# Reading a Binder Against HigA, One Mutation at a Time

The target is a HigA family addiction module antidote protein from bacteria.

Target sequence: MNEMKTVSTLISPIHPGEILSEDFLEAMGISQNRLAKDIHVPEMLIKKIVRGKKPISDDIALRLGRYFGMSPEFWTGLQIHYDLAVAEDEFDQNIRPVAA

Parent sequence at the start, a 64-residue minibinder: PSLSEIIFRVFKKFDRRDEEENGEPLVKVDTVEEFVAVFRENGPPPLGRVFNDYFPHLSLADLQ

Backbone model:
């Protein structure tokens, strides 16, 4: 199996859960359990988001925005970009732009 | 770490990926101070495609 060629041509899009885990929680010393308790959601939901198994919903984006003191659009923007990146990796249609 | 530091690291994470796909980064910033200064003076557009694609709603208040 030539897996290294696949990895080099398919640079994985960055899931917002990775940003949450690595750049916020680990950097700030906040456990996933503490985050879940502080924003009033089940810990399993945070675990799934961090593992890339669940998206950051609008509700979670609002809670994270309040918790970290920033715009919820930071999180929804990351999610939208991830979703489009994943969709583009599978997209194989030849669509010509309409003339301006 | 400050929010500015966190956001800078996130920007660099995506900027590195963009460099891998498209060659050179659109804006060369190496420190948190440079990043904040570019944002304060000019807003998101001077930080290039990476910033506009991932952080279209980020404001100066978010860098406090």
């Amino acid at each position: 199996m030539n897996e290294m060629k696949t990895v080099s041509t398919l640079i994985s899009p960055i899931h917002p859960g990775e940003i949450l885990s690595e750049d916020f929680l680990e950097a700030m010393g906040i456990s996933q359990n503490r985050l879940a308790k502080d924003i009033h959601v089940p810990e399993m939901l945070i675990k799934k988001i961090v593992r890339g198994k669940k998206p950051i919903s609008d509700d979670i984006a609002l809670r994270l925005g309040r918790y970290f003191g920033m715009s919820p659009e930071f999180w929804t923007g990351l999610q939208i970009h991830y979703d489009l990146a994943v969709a583009e990796d599978e997209f194989d249609q030849n669509i010509r732009p309409v003339a301006a | 770490p400050s929010l500015s530091e966190i956001i800078f690291r996130v920007f660099k994470k995506f900027d590195r990926r963009d460099e891998e796909e498209n060659g050179e980064p659109l804006v060369k910033v190496d420190t948190v101070e440079e990043f904040v200064a570019v944002f304060r003076e000019n807003g998101p557009p001077p930080l290039g495609r990476v910033f506009n694609d991932y952080f279209p709603h980020l404001s100066l208040a978010d860098l406090q």

Every structure and every binding outcome below is computed by a model; none has been measured in a laboratory.

## Round 1: D53Q

D53 sits on the binder's third helix, where it only just reaches the target's H81. Is the D53Q variant predicted to bind the target more tightly than the parent sequence does?

Prediction: No, just as tightly. The parent sequence stays. Q53 now lies against the target's H81 and H-bonds to it. A polar contact like this may gain little if water can serve the same groups, which would fit the flat result.

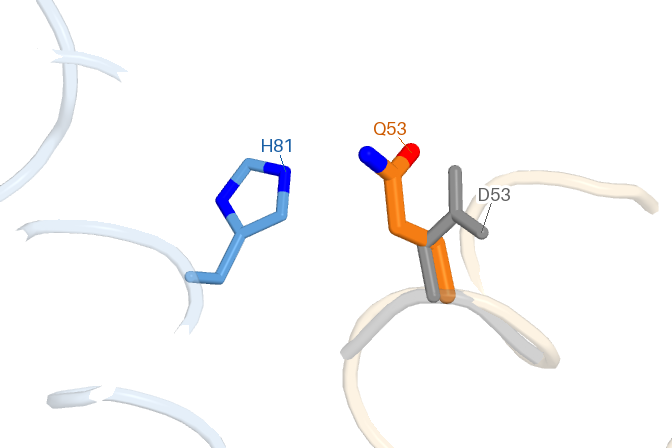
Close-up of D53Q, with the target's H81 drawn; the old side chain is gray, the new one orange and the target blue. In every panel, a dashed line is a polar contact in that particular model; the text counts only contacts that most of the models share.

## Round 2: I7L

I7, on the binder's first helix, rests against the target's M70. Is the I7L variant expected to be a stronger or a weaker binder than the parent sequence?

Prediction: Neither, about on par with it, so the parent sequence is unchanged. L7 leaves the target's M70 and settles against F74 instead. Both side chains are greasy and alike in size, so one nonpolar contact probably stands in for the other.

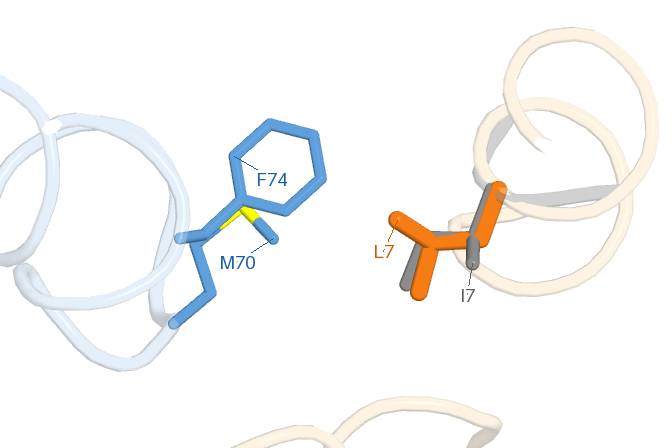
Close-up of I7L, with the target's M70 and F74 drawn.

## Round 3: P1Y

P1 opens the binder chain in a loop and touches the target's A27. I'm deciding whether to order the P1Y variant. Is it predicted to bind better or worse than the parent sequence?

Prediction: Neither, it's about the same, and the parent sequence stays. Y1 still touches the target's A27, while the binder's I6 loses its contact with D23. The larger aromatic ring finds no new partner, which may be why it brings no gain.

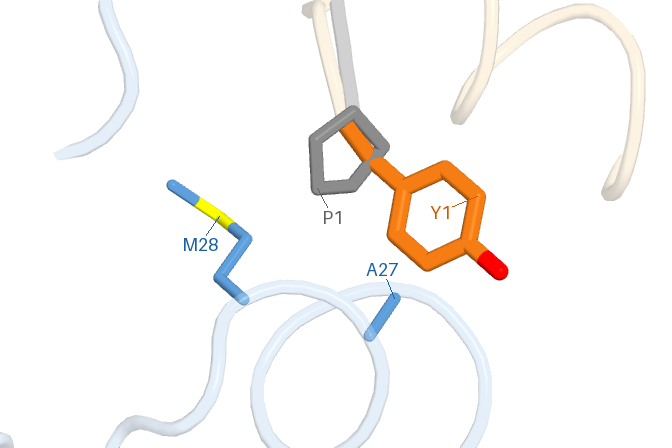
Close-up of P1Y, with the target's A27 and M28 drawn.

## Round 4: E20D

E20 lies toward the end of the binder's first helix, at the margin of the target's I11. I'd be thankful to know: is the E20D variant predicted to lose or gain affinity relative to the parent sequence?

Prediction: Neither gain nor loss; the parent sequence stays. D20 keeps the negative charge on a shorter side chain and has no lasting contact with the target. Since E20 has so little contact to give up, a flat result is unsurprising.

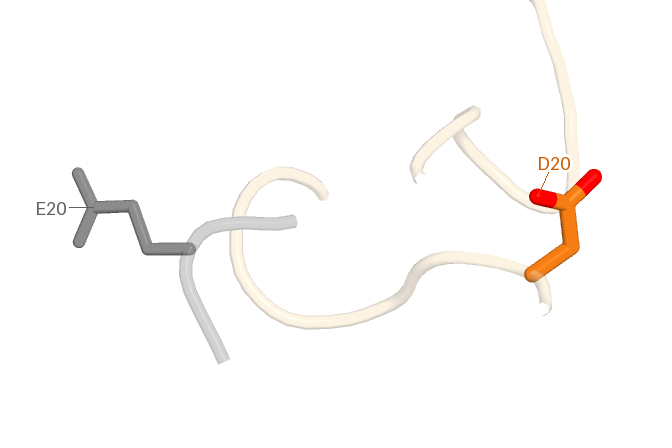
Close-up of E20D, with the old binder laid onto the new pose and no target residue near enough to draw.

## Round 5: K13R + E20K + H57Y

K13, on the binder's first helix, touches the target's I14 and I19 and forms salt bridges with E22 and D23. E20 is marginal to the target's I11, and H57, in a binder loop, rests on E73. Does the triple variant bind more tightly than the parent sequence, by prediction?

Prediction: No, just as tightly, and the parent sequence stays. R13 keeps all of K13's contacts and adds a salt bridge to the target's E18. K20 now lies on I11, and Y57 still rests on E73. Position 13 keeps its positive charge among target acids, which may help hold the design level, though the mutations cannot be judged separately.

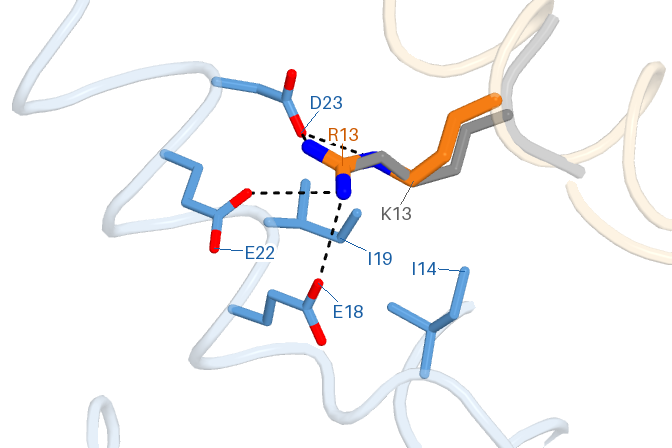
Close-up of K13R, with the target's I14, E18, I19, E22 and D23 drawn.

## Round 6: R9N

R9, on the binder's first helix, skims the target's D23 and A27. Is the R9N variant predicted to be a stronger or a weaker binder than the parent sequence?

Prediction: Neither; the two come out level, and the parent sequence stays. N9 is shorter and uncharged, and it still skims D23. R9's positive charge seems to earn little from that acid, probably because the contact is so slight.

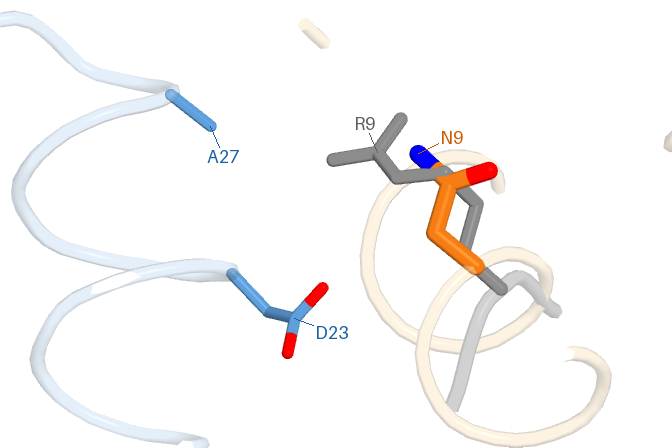
Close-up of R9N, with the target's D23 and A27 drawn.

## Round 7: E21R

E21, near the end of the binder's first helix, lies against the target's I11. If I order the E21R variant, should I expect better or worse binding than the parent sequence gives?

Prediction: Neither, it's about the same; the parent sequence stays. R21 touches the target's S8 and I11 and H-bonds to the backbone of both. Elsewhere, the binder's D62 loses its H-bond to the backbone of S71. The gain and the loss may offset each other.

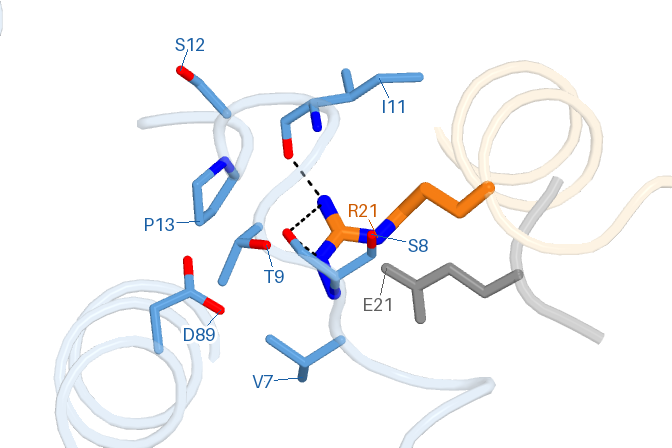
Close-up of E21R, with the target's V7, S8, T9, I11, S12, P13 and D89 drawn.

## Round 8: R17K

R17, on the binder's first helix, lies along the target's I11, P13 and I14, and its side chain H-bonds to the backbone of S12. Does the R17K variant lose or gain affinity, by prediction, relative to the parent sequence?

Prediction: Neither gain nor loss, and the parent sequence stays. K17 touches the target's S12 and I14 but gives up the H-bond and the contacts with I11 and P13. A long side chain can still reach this loop, which may be enough here.

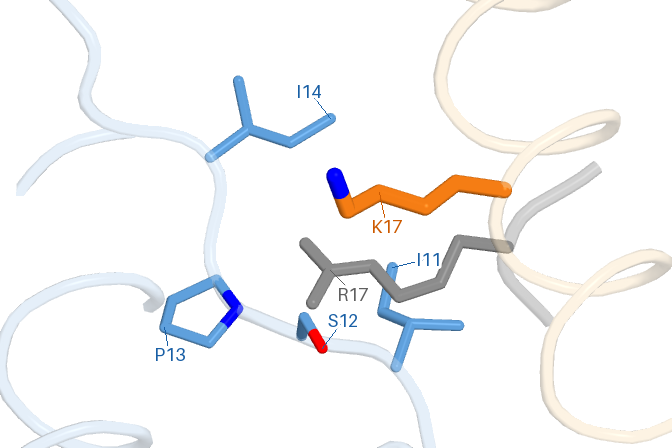
Close-up of R17K, with the target's I11, S12, P13 and I14 drawn.

## Round 9: V36I

V36 sits on the binder's second helix, without a lasting contact to the target. Is the V36I variant predicted to bind more tightly than the parent sequence does?

Prediction: No, just as tightly; the parent sequence stays. I36 makes no lasting target contact either. One greasy side chain replaces a slightly smaller one away from the interface, so little change is plausible.

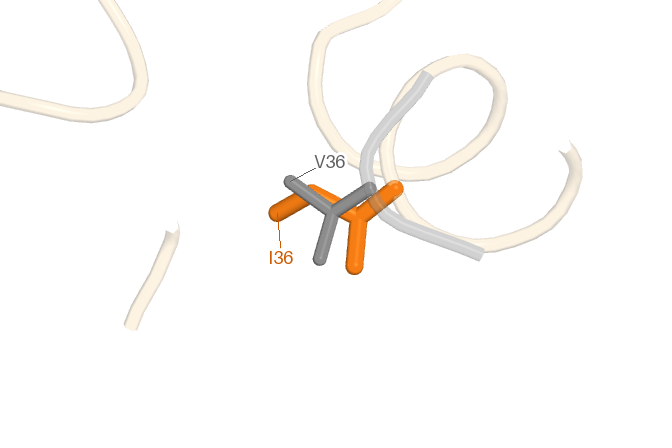
Close-up of V36I, with no target residue near enough to draw.

## Round 10: P1M + F14W + E20W

P1 touches the target's A27. F14, on the binder's first helix, fits against the target's I14, I19 and L78. E20 is marginal to I11. Is this triple variant predicted to be stronger or weaker than the parent sequence?

Prediction: Weaker, so the parent sequence stays. The model offers no pose reliable enough to read new contacts from. Tryptophan is bulkier than phenylalanine and may fit poorly at position 14, but the three mutations came together and the blame can't be assigned.

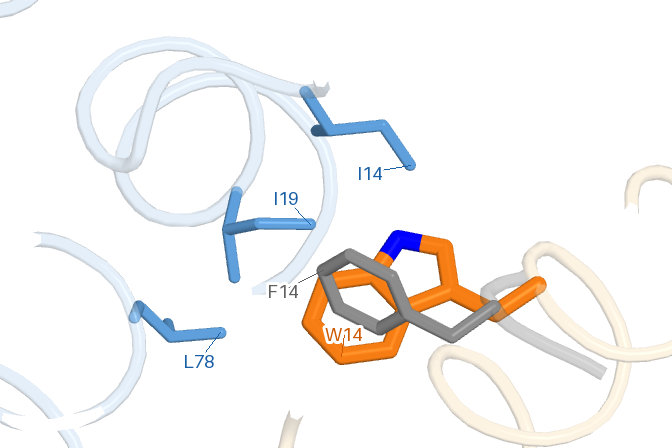
Close-up of F14W, with the target's I14, I19 and L78 drawn.

## Round 11: L3W + I6R + Y54S

L3 and I6 are on the binder's first helix: L3 touches the target's M70, and I6 touches D23, F24 and M28. Y54, on the third helix, rests on H81. Would ordering this variant be expected to bring better or worse binding than the parent sequence?

Prediction: Worse; binding drops, and the parent sequence stays. No dependable pose is available, so the new contacts are unknown. One possible reason is that I6R puts a charge beside the nonpolar F24 and M28, though L3W and Y54S may share the cost.

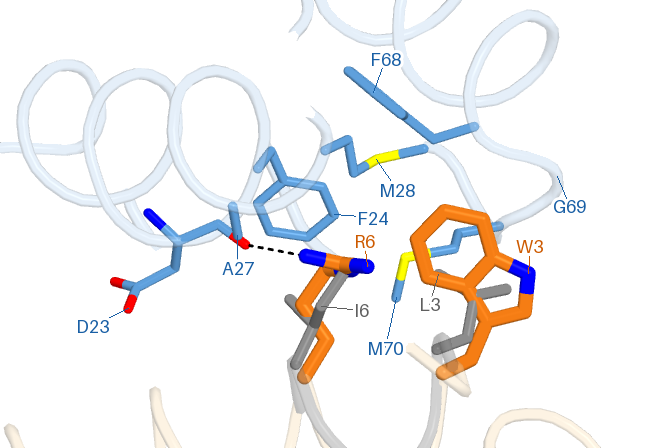
Close-up of L3W and I6R, with the target's D23, F24, A27, M28, F68, G69 and M70 drawn.

## Round 12: E21Y

E21 returns, still lying against the target's I11. I'd be glad to know whether the E21Y variant is predicted to lose or gain affinity relative to the parent sequence.

Prediction: Neither gain nor loss; the parent sequence stays. Y21 rests on the target's V7 rather than I11, and the binder's F14 loses its contact with I19. One nonpolar neighbor replaces another, which may explain the level outcome.

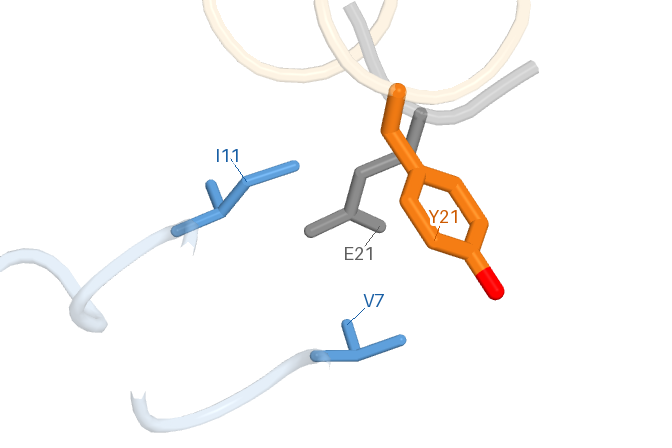
Close-up of E21Y, with the target's V7 and I11 drawn.

## Round 13: R17W

R17 also returns, with its contacts to the target's I11, P13 and I14 and its H-bond to the backbone of S12. Does the R17W variant bind more tightly than the parent sequence, by prediction?

Prediction: No, just as tightly, and the parent sequence stays. W17 touches the target's S12, P13 and I14 and keeps an H-bond to the backbone of S12. Like lysine, tryptophan is large enough to reach the loop, so a positive charge seems unnecessary here.

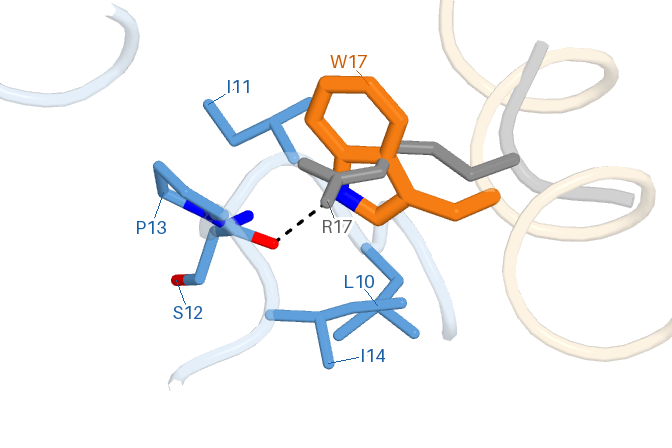
Close-up of R17W, with the target's L10, I11, S12, P13 and I14 drawn.

## Round 14: D18Y + F55L + H57G

D18, on the binder's first helix, has no lasting target contact. F55 and H57 share a loop, where F55 touches the target's F74 and H57 touches E73. Is this triple variant predicted to be stronger or weaker than the parent sequence?

Prediction: Stronger, by a large margin. It becomes the new parent sequence. Y18 covers the target's L10 and I11, L55 stays on F74, and G57 merely grazes E73, F74 and G77. The binder's I7 also gains F74, and R17 gains contact with S12 and an H-bond to the backbone of P13. I6 loses D23, and Y54 loses H81. An aromatic ring over nonpolar L10 and I11 may help, but no mutation is tested alone.

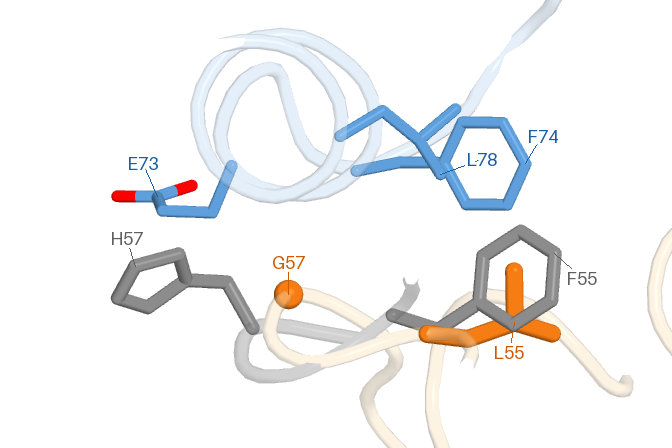
Close-up of F55L and H57G, with the old binder laid onto the new pose and the target's E73, F74 and L78 drawn.

## Round 15: V29I

V29 lies in a binder loop, with no lasting contact to the target. I'm weighing an order for the V29I variant. Is it predicted to bind better or worse than the parent sequence?

Prediction: Better; binding improves, and V29I joins the parent sequence. Yet I29 has no lasting target contact either, and the binder's R17 loses its packing against S12. The contacts don't explain this gain.

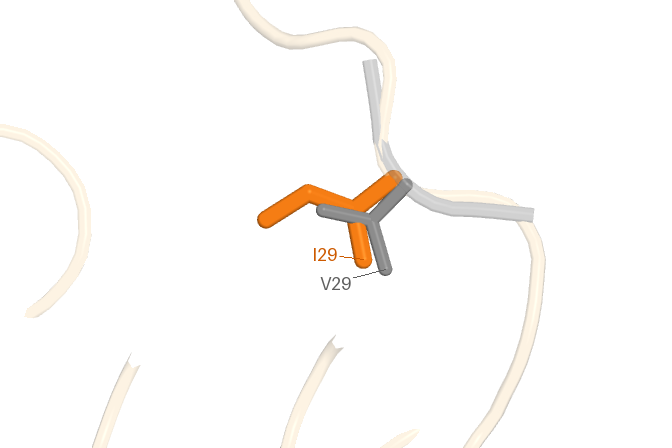
Close-up of V29I, with no target residue near enough to draw.

## Round 16: R49F + L58F + D62E

R49, on the binder's third helix, is marginal to the target's N2. In loops, L58 grazes F74, while D62 touches M70 and H-bonds to both the backbone and side chain of S71. Is this variant predicted to lose or gain affinity relative to the parent sequence?

Prediction: It loses affinity, by a large margin, and the parent sequence stays. F58 now touches the target's M70 and F74, but F49 and E62 have no lasting target contact. The binder's K13 gains I19, while S59 loses its H-bond to S71. Glutamate keeps the charge but is longer than aspartate, and the lost S71 contacts may matter. The mutations remain entangled.

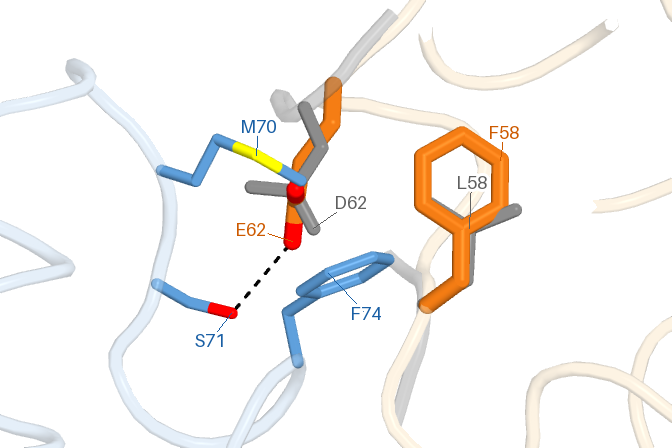
Close-up of L58F and D62E, with the target's M70, S71 and F74 drawn.

## Round 17: F14V + F51P + P56S

F14 fits against the target's I14, I19 and L78. F51, on the binder's third helix, has no lasting target contact, and P56, in a loop, touches G77 and H81. Does this variant bind more tightly than the parent sequence, by prediction?

Prediction: No, far less tightly; the parent sequence stays. V14 touches only the target's V7. P51 touches T6 and shares a backbone-to-backbone H-bond with V7, while S56 is left at the fringe of H81. Valine is much smaller than phenylalanine, so lost nonpolar contact at position 14 may contribute, but the mutations can't be separated.

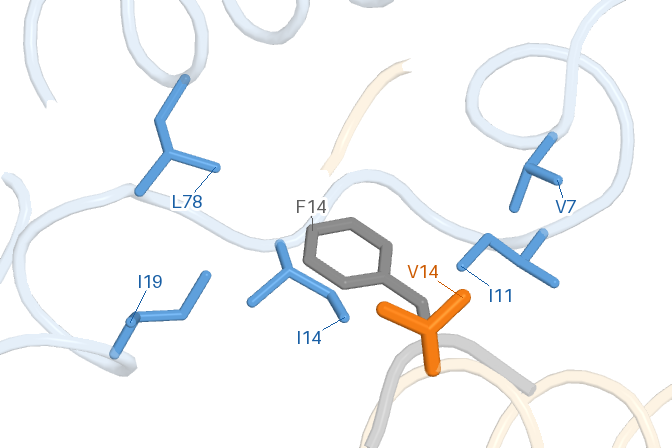
Close-up of F14V, with the target's V7, I11, I14, I19 and L78 drawn.

## Round 18: I6E + F14R + L58N

I6 touches the target's F24 and M28, F14 fits against I14, I19 and L78, and L58 grazes F74. Is this variant predicted to be stronger or weaker than the parent sequence?

Prediction: Weaker, by a large margin, so the parent sequence stays. The pose is too uncertain to describe new contacts. All three mutations put polar or charged side chains where greasy ones faced mostly nonpolar target residues, a likely shared reason.

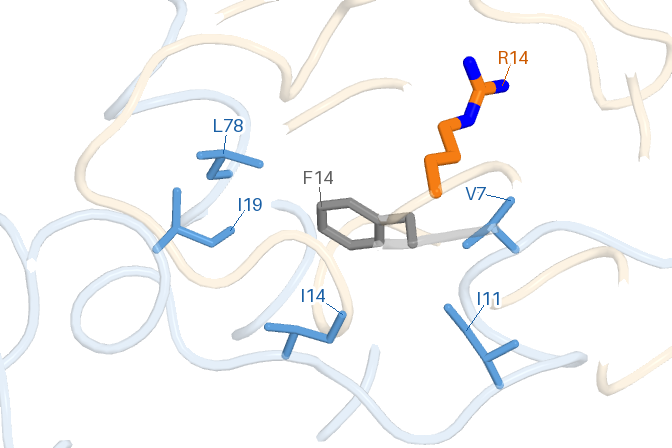
Close-up of F14R, with the variant laid onto the earlier design's pose and the target's V7, I11, I14, I19 and L78 drawn.

## Round 19: I7L in the current parent sequence

I7 now touches both M70 and F74 of the target. Should I expect the I7L variant to bind better or worse than this parent sequence?

Prediction: Worse; binding drops, and the parent sequence stays. L7 keeps the target's F74 but loses M70. The binder's R17 also loses H-bonds to S12 and to the backbone of P13, and S59 loses its H-bond to S71. In round 2, leucine exchanged M70 for F74; here F74 is already in place, so losing M70 may be a net cost.

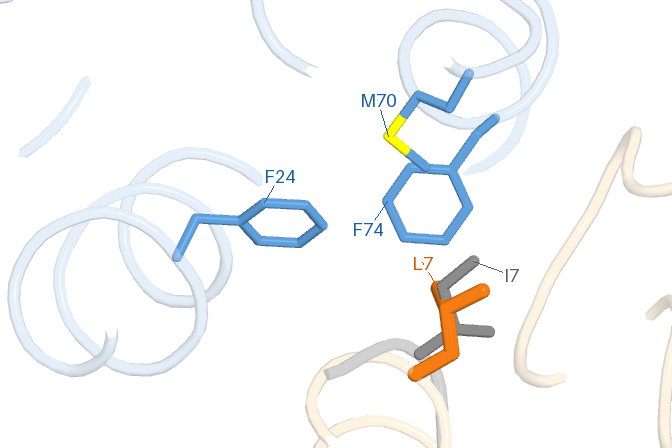
Close-up of I7L, with the target's F24, M70 and F74 drawn.

## The best design

The best predicted design is the one from round 15, carrying D18Y + F55L + H57G + V29I. It is predicted to bind far better than the starting design.

Final sequence: PSLSEIIFRVFKKFDRRYEEENGEPLVKIDTVEEFVAVFRENGPPPLGRVFNDYLPGLSLADLQ

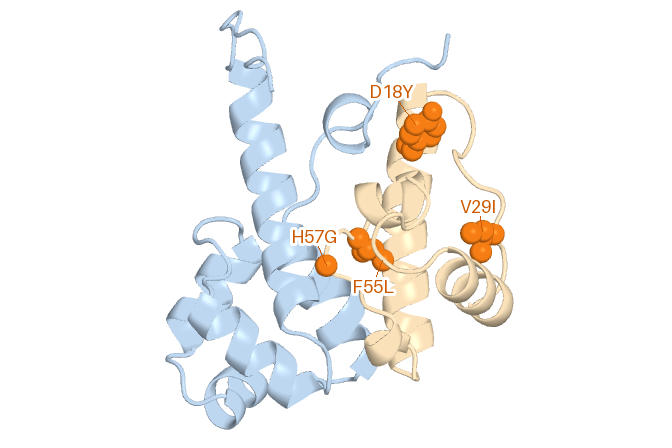
The whole final complex, with the target pale blue, the binder pale orange and the side chains that differ from the start shown as orange spheres.

## What this target wants from a binder

The predictions favor a first helix with a greasy face. Binder I6 meets the target's F24 and M28, I7 meets M70 and F74, and F14 meets I14, I19 and L78. Charge at position 6 appears only in weaker variants, as does every replacement of F14, whether larger, smaller or charged. Those changes always came in company, so the warning is strong but not proven. At position 7, isoleucine is favored over leucine in the final setting, though the two were level at the start.

Beside that face, position 13 suits a positive side chain, close to the target's acidic E18, E22 and D23. Further along, Y18 offers an aromatic cover for L10 and I11. Positions 17 and 21 look forgiving: the single mutations tried there held level, though only in the starting background.

In the loops, leucine at 55 and glycine at 57 belong to the strongest step, but their separate shares are unknown. D62 is worth keeping for its H-bonds to the target's S71, since the variant with glutamate there lost them and fell far behind, again with other mutations present. V29I helps for reasons the contacts don't show.

What to avoid, on these predictions, is placing polar or charged groups against the target's greasy patches, or trading away F14 to gain contacts elsewhere.